Student: The target is a TPM domain-containing protein from Moraxellaceae, possibly just one domain of it: MRHIPQKSLSRLFRQLIFVPYLHNRWLSGELKMTLSKRIAQAERGHRGEIRLIIENHLPIGIAYDKDCHGRALQLFGEYGVWDTAHNTGVLIYVNLCEHDLQIIADRGIDAHACDNWQSLCQNTLIYFKKGEMADGLEWLIGEIGRLLNQYFPCDDVSGNELPDAVVYLK

The starting binder is a nanobody: EVQLVESGGGVVQPGGSLRLSCVASRIISSLKHAAWYRQTPGNQRDWLATIKSGGNIRYADSVKGRFTVSRDNAKNTVYLQMNSLRPEDTALYYCRDLESEYWGQGTLVTVSS

Folding the sequences together gives this model.
Amino acid sequence: MRHIPQKSLSRLFRQLIFVPYLHNRWLSGELKMTLSKRIAQAERGHRGEIRLIIENHLPIGIAYDKDCHGRALQLFGEYGVWDTAHNTGVLIYVNLCEHDLQIIADRGIDAHACDNWQSLCQNTLIYFKKGEMADGLEWLIGEIGRLLNQYFPCDDVSGNELPDAVVYLK
Amino acid sequence: EVQLVESGGGVVQPGGSLRLSCVASRIISSLKHAAWYRQTPGNQRDWLATIKSGGNIRYADSVKGRFTVSRDNAKNTVYLQMNSLRPEDTALYYCRDLESEYWGQGTLVTVSS
Repeated sequence: MRHIPQKSLSRLFRQLIFVPYLHNRWLSGELKMTLSKRIAQAERGHRGEIRLIIENHLPIGIAYDKDCHGRALQLFGEYGVWDTAHNTGVLIYVNLCEHDLQIIADRGIDAHACDNWQSLCQNTLIYFKKGEMADGLEWLIGEIGRLLNQYFPCDDVSGNELPDAVVYLK
Repeated sequence: EVQLVESGGGVVQPGGSLRLSCVASRIISSLKHAAWYRQTPGNQRDWLATIKSGGNIRYADSVKGRFTVSRDNAKNTVYLQMNSLRPEDTALYYCRDLESEYWGQGTLVTVSS
């Protein structure tokens, strides 16, 4: 396996000069609650679990060494998205500074639905480019829910394995 | 209000070991999802490991193989066993209850010859 360079001074500088109040006004407490309810709705009828994490910028201490994909993998581990009975957790990670969206699916999902993630990311980024962040996330949550219902339906009502609350990292 | 109390920090030589403890107060009736972090001055807290109530554990790559997390549910306590300590492990170590998002006050670990 080839090593991919991960170091970037420009990425570090972007985080240092990022001004959160210009980019996070759309993310109100009311919207976070609405998105949490949409996640709960999207998890009905299937084994999949959805976690949404929104972060202003990469932590300064890691921004030189890690990109948004590496950060998303770290958060997947940190927030326990891996702790589902059938490895059916999905992390949606949004980085405001990098204008980046990552969807990290656990092993139980990746084999069945991986071709769809790229299309979902591209369509969601179109919303983001228009400044329609909330609409894009609601659309994405809904679409992931529909895919999970298609591939991993569940006959029984089971307890939620992961919290539905939106995580905002300042 | 004391929610989580870390202990076990101290000064140790490189290559040494320390065992940290994190005890949850009665207000946190169950420390179901706990995580360990560390912080150096001027930096954000770095995630080290997460342990879930069923005992499932995930480690950050930076500490995998050297650090071990365990729990004692009867004592409402989570432990961090740190082996093969290096000077770069010098930091303030925190535990966190991921359900309530409470943090402890931290315990200092210094690795110095």

Where do they meet?

Tutor: Every structure and outcome here is a model's prediction rather than a measurement. Numbering runs sequentially along each chain, without an antibody scheme.

The site centres on the target's helical Q74, G77, E78 and Y79 and loop residues W82 and D83. From the binder's framework, Y37 hydrogen-bonds to E78, W47 rests against Q74, G77 and E78, and Q44 touches the target's P59. In CDR2, T50, K52, N56 and R58 gather around W82. T50 also hydrogen-bonds to E78's backbone, while D83 takes a salt bridge from K52 and a hydrogen bond from N56.

Student: Does editing the binder, T to I at position 50 and R to M at position 58, improve binding?

Tutor: No, predicted binding declines. Both original residues touch W82, and the variant has no reliable placement. Isoleucine lacks threonine's hydroxyl, which may cost the bond to E78, but the edits are confounded.

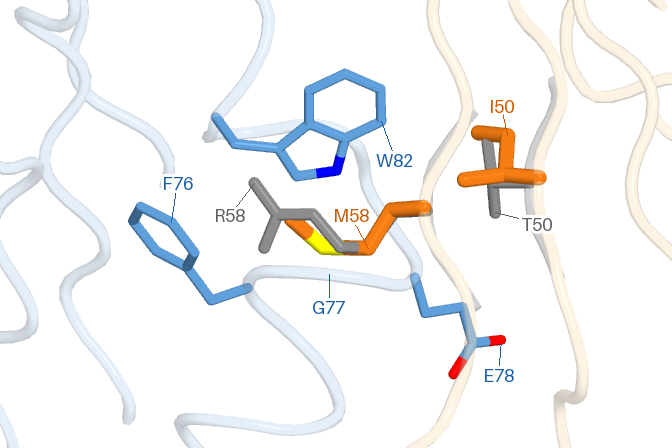
T to I at position 50 and R to M at position 58 near target E78 and W82, with old side chains gray, new ones orange and target residues blue. In every panel, a dashed line is a polar contact in that particular model; the text goes by what most predictions agree on, which may be fewer bonds.

Student: With N to D at position 56 and I to S at position 57, is binding tighter or looser?

Tutor: Looser, in the prediction, with no settled pose. I57 only grazes W82, but N56 bonds to D83, which an aspartate might repel.

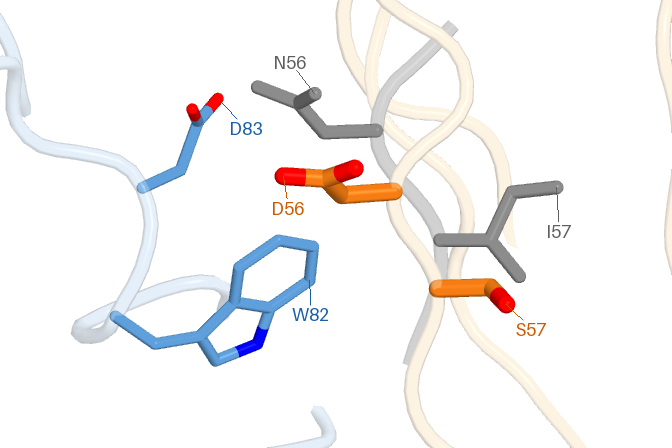
N to D at position 56 and I to S at position 57, beside target W82 and D83.

Student: Do T to Y at position 50 and R to L at position 58 weaken or strengthen the association?

Tutor: They are predicted to weaken it. Both alter contacts with W82, and no dependable pose emerges. Tyrosine may be too long to replace threonine's backbone bond.

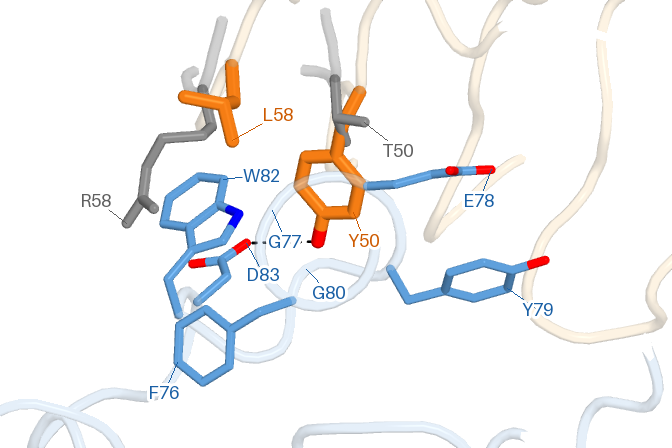
T to Y at position 50 and R to L at position 58, around target G77, E78 and W82.

Student: Would you expect R to F at position 58 to bind less well?

Tutor: No, comparable binding is expected. The ring keeps arginine's contact with W82 and adds G77, while the binder's K52 gains a hydrogen bond to the target's G80 backbone. These extras bring no clear benefit, so the starting design stays.

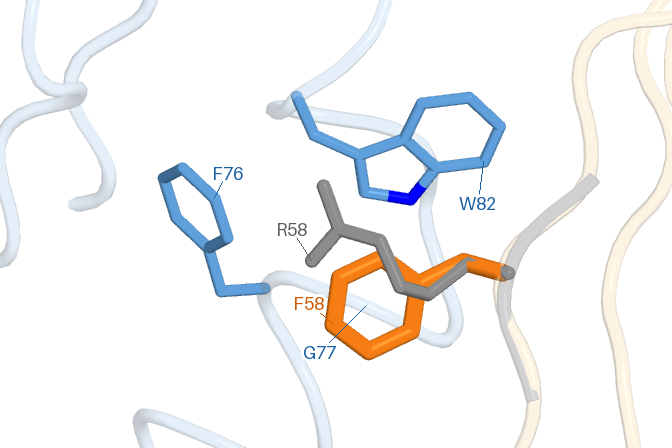
R to F at position 58, near target G77 and W82.

Student: Would K to Q at position 52, with L to D at position 98, outcompete the best design so far?

Tutor: No, it is predicted to lose, with no trustworthy pose. Glutamine gives up the salt bridge to D83, and position 98, in CDR3, brings an acid where leucine brushes the target's E78. Either could hurt.

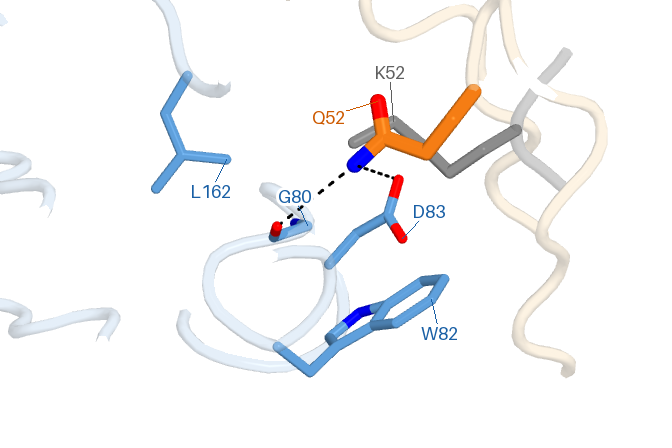
K to Q at position 52, near target W82 and D83.

Student: If built, would K to R at position 52 with N to D at position 56 beat the starting design?

Tutor: It is predicted to fall short, and its placement is uncertain. Arginine preserves the charge that pairs with D83, but is bulkier, and aspartate again puts like charges together.

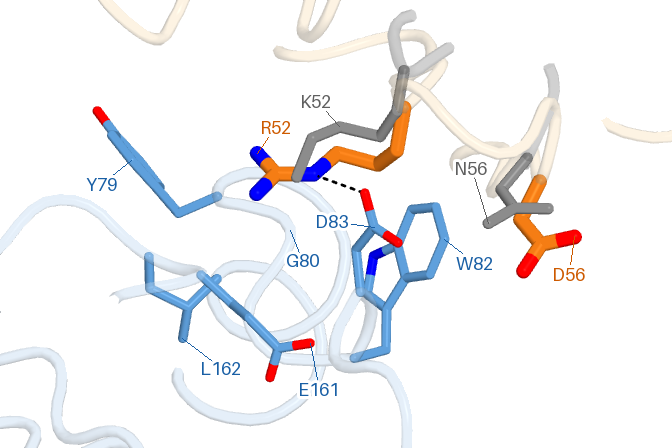
K to R at position 52 and N to D at position 56, near target W82 and D83.

Student: Does N to K at position 56 improve binding?

Tutor: No, modelled binding declines, without a clear pose. Lysine might seem suited to D83, so asparagine's compact shape and hydrogen bond perhaps matter more here than charge.

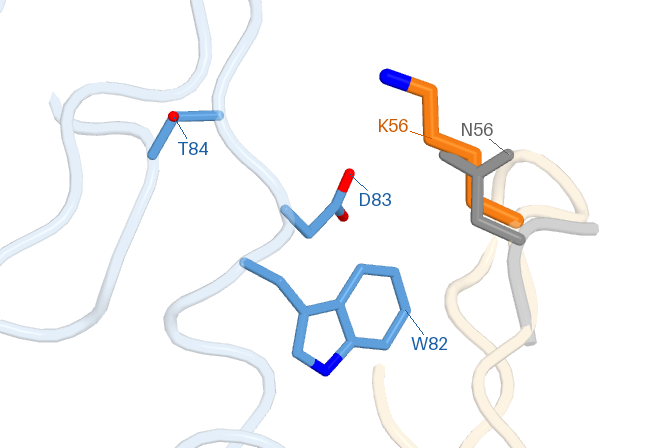
N to K at position 56, beside target W82 and D83.

Student: Tighter or looser with H to I at position 33 and R to M at position 58?

Tutor: Tighter, by prediction, making this the best design so far. In CDR1, H33 has no steady contact, whereas isoleucine meets the target's Y79. Methionine covers G77 as well as W82. Elsewhere, the binder's L98 reaches Y79, N56 leans on D83, and K52 bonds to D83's backbone. Nonpolar side chains plausibly suit these aromatic surfaces, though neither edit alone can take the credit.

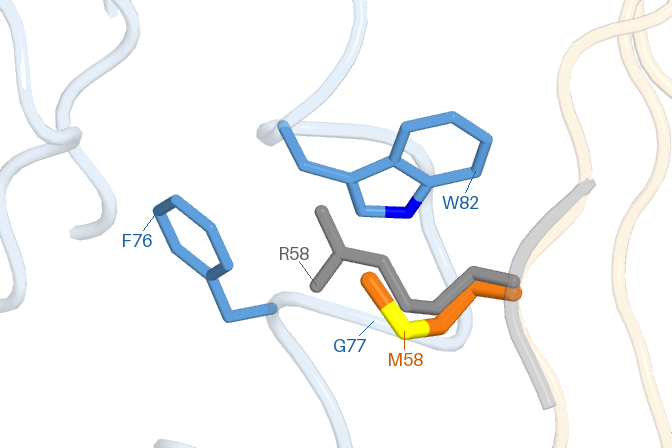
R to M at position 58, near target G77 and W82.

Student: From that design, do T to I at position 50 and I to R at position 57 weaken or strengthen the association?

Tutor: They weaken it greatly in the prediction, leaving no credible pose. The hydroxyl near E78 disappears again, and a charge replaces a marginal contact with W82.

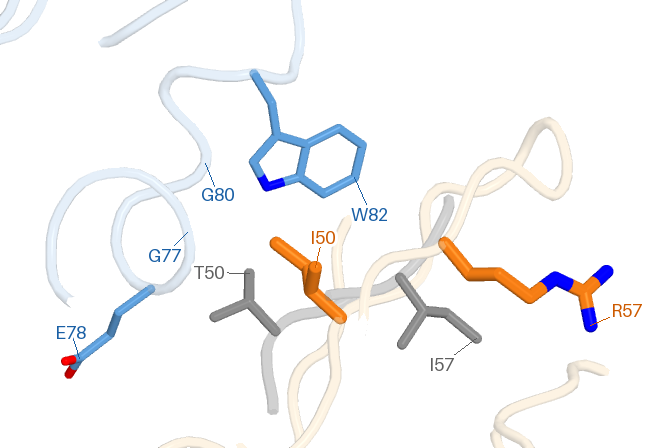
T to I at position 50 and I to R at position 57, near target E78 and W82.

Student: Would you expect T to Y at position 50, alone, to bind less well?

Tutor: Yes, far weaker binding is expected, with no firm placement. This round isolates position 50. Threonine fits against W82 while bonding to E78's backbone, and a large ring probably cannot do both.

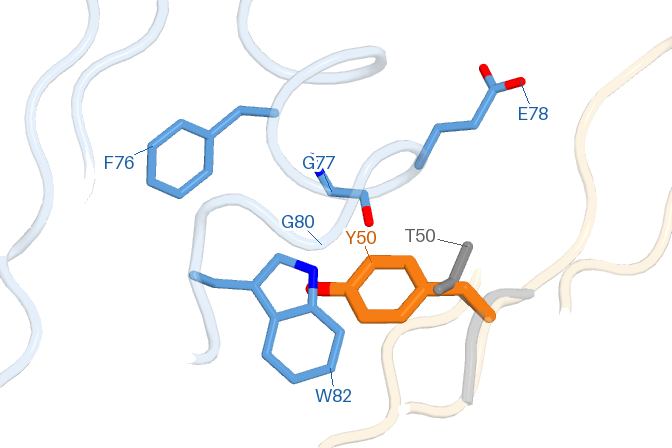
T to Y at position 50, laid onto the earlier design's pose near target E78 and W82.

Student: Would T to D at position 50 outcompete the best design so far?

Tutor: No, it is predicted to lose badly, and its pose is unresolved. Aspartate is small, so bulk cannot be the whole story. It normally donates no side-chain hydrogen bond, and its charge may clash with E78.

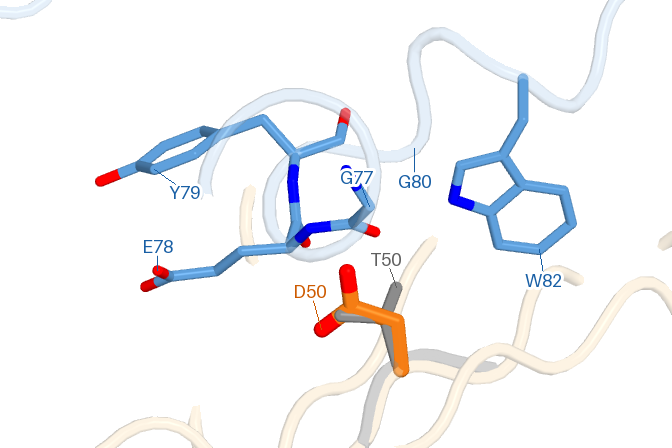
T to D at position 50, laid onto the earlier design's pose near target E78 and W82.

Student: If built, would T to W at position 50 with I to T at position 57 beat the best design so far?

Tutor: It is predicted to fall far short, with no convincing pose. Tryptophan probably crowds threonine's spot between E78 and W82, although the edit at peripheral position 57 may contribute.

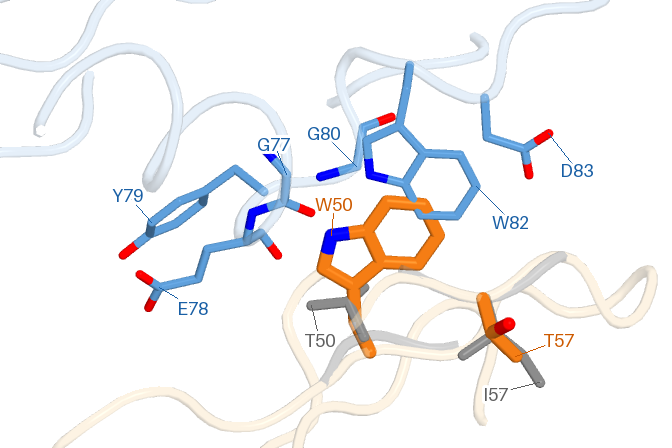
T to W at position 50 and I to T at position 57, laid onto the earlier design's pose near target E78 and W82.

Student: Do K to N at position 52 and I to T at position 57 improve binding?

Tutor: Yes, predicted binding improves, and both edits carry forward. Asparagine still touches W82 and D83, and hydrogen-bonds to D83 in place of lysine's salt bridge and backbone bond. The binder's N56 loses its D83 contacts, while T57, like isoleucine, only skims W82. The salt bridge thus looks dispensable, but the contacts don't explain the gain or say which edit supplies it.

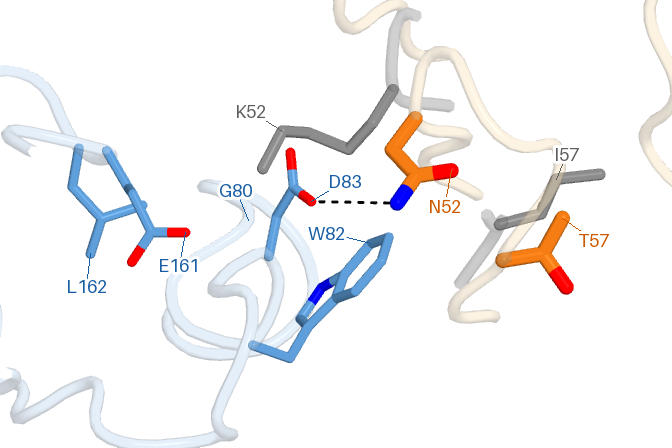
K to N at position 52 and I to T at position 57, near target W82 and D83.

Student: Tighter or looser with M to F at position 58?

Tutor: Tighter, as modelled, so this becomes the best design so far. Both residues contact G77 and W82, but a flat ring may fit better against glycine and tryptophan. Phenylalanine only matched arginine in the starting design, so its value may depend on the surrounding residues.

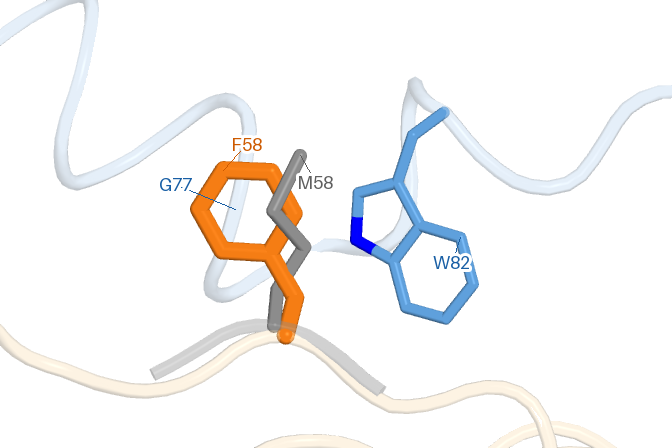
M to F at position 58, against target G77 and W82.

Student: Do T to Y at position 50 and N to K at position 52 weaken or strengthen the association?

Tutor: Predicted association weakens sharply, with no reliable pose. The residues bonding to E78 and D83 both change. Lysine is accommodated in earlier designs, whereas tyrosine is damaging alone, making it the likelier cause.

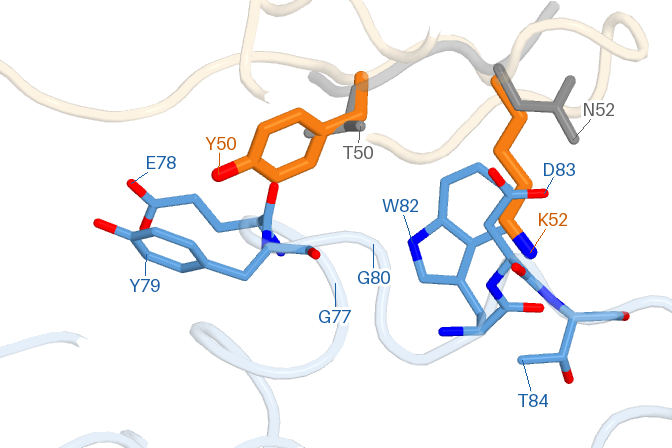
T to Y at position 50 and N to K at position 52, laid onto the earlier design's pose near target E78, W82 and D83.

Student: Would you expect T to V at position 50 with N to P at position 56 to bind less well?

Tutor: Yes, much weaker binding is expected, and no pose is convincing. Valine mimics threonine's shape without its hydroxyl. N56 now only brushes W82, but proline could distort the loop, so the blame is unclear.

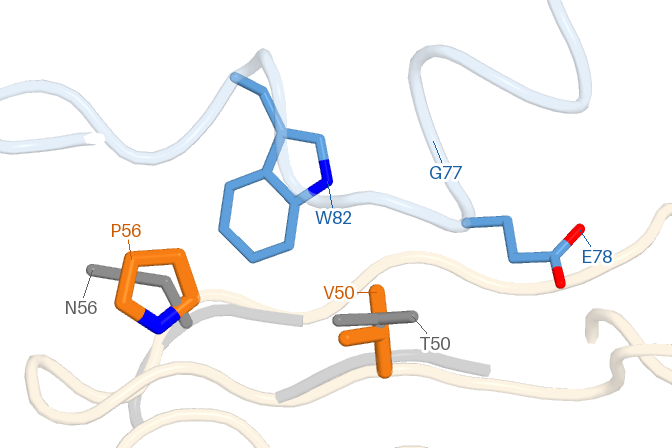
T to V at position 50 and N to P at position 56, laid onto the earlier design's pose near target E78 and W82.

Student: Would N to V at position 52, with R to Y at position 96, outcompete the best design so far?

Tutor: No, it is predicted to lose heavily, without a settled placement. Valine cannot reproduce asparagine's bond to D83. R96, in CDR3, only grazes the target's Y79, but its replacement could matter too.

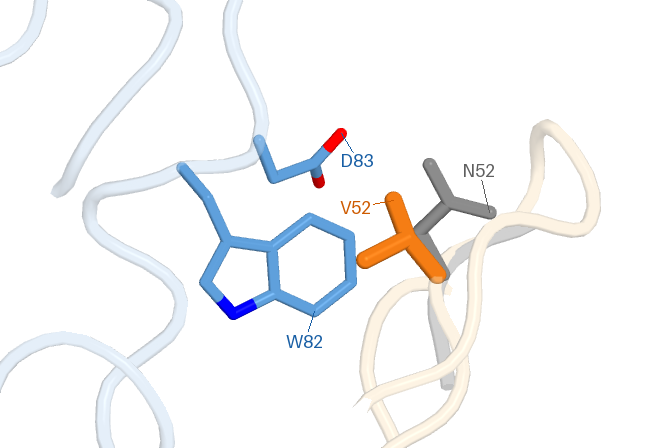
N to V at position 52, laid onto the earlier design's pose near target W82 and D83.

Student: Which design comes out best overall?

Tutor: The one carrying H to I at position 33, K to N at position 52, I to T at position 57 and R to F at position 58: EVQLVESGGGVVQPGGSLRLSCVASRIISSLKIAAWYRQTPGNQRDWLATINSGGNTFYADSVKGRFTVSRDNAKNTVYLQMNSLRPEDTALYYCRDLESEYWGQGTLVTVSS

It is predicted to bind far better than the start, though confidence in its interface is moderate.

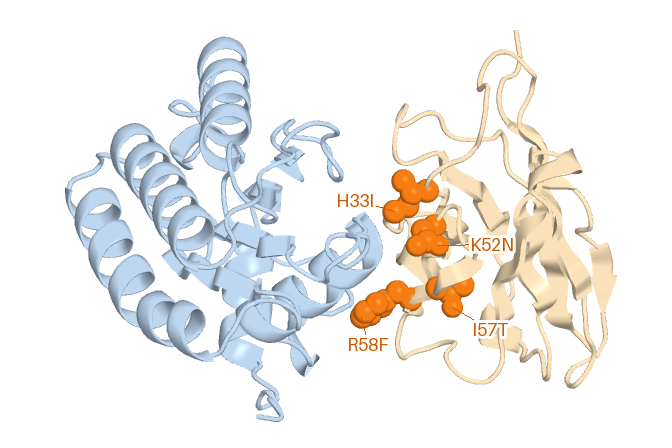
The whole final complex, with the target pale blue, the binder pale orange and side chains differing from the start as orange spheres.

Student: What does this target want from a binder?

Tutor: The predictions favor close packing around the target's G77 and W82, flanked by hydrogen bonds to E78 and D83. The binder's Y37 and W47, never edited, cover the helix. Position 50 favors threonine, apparently for its small size and hydroxyl. Position 52 suits a hydrogen-bond donor for D83, here asparagine, and position 58 an aromatic ring. I33 and T57 arrive only in paired edits and are not among the final main contacts, so their value is uncertain.

The predictions argue against bulky or acidic residues at position 50 and lysine at 56. Less firmly, since the evidence comes from paired edits, they discourage nonpolar replacements at 50 or 52, and aspartate or proline at 56.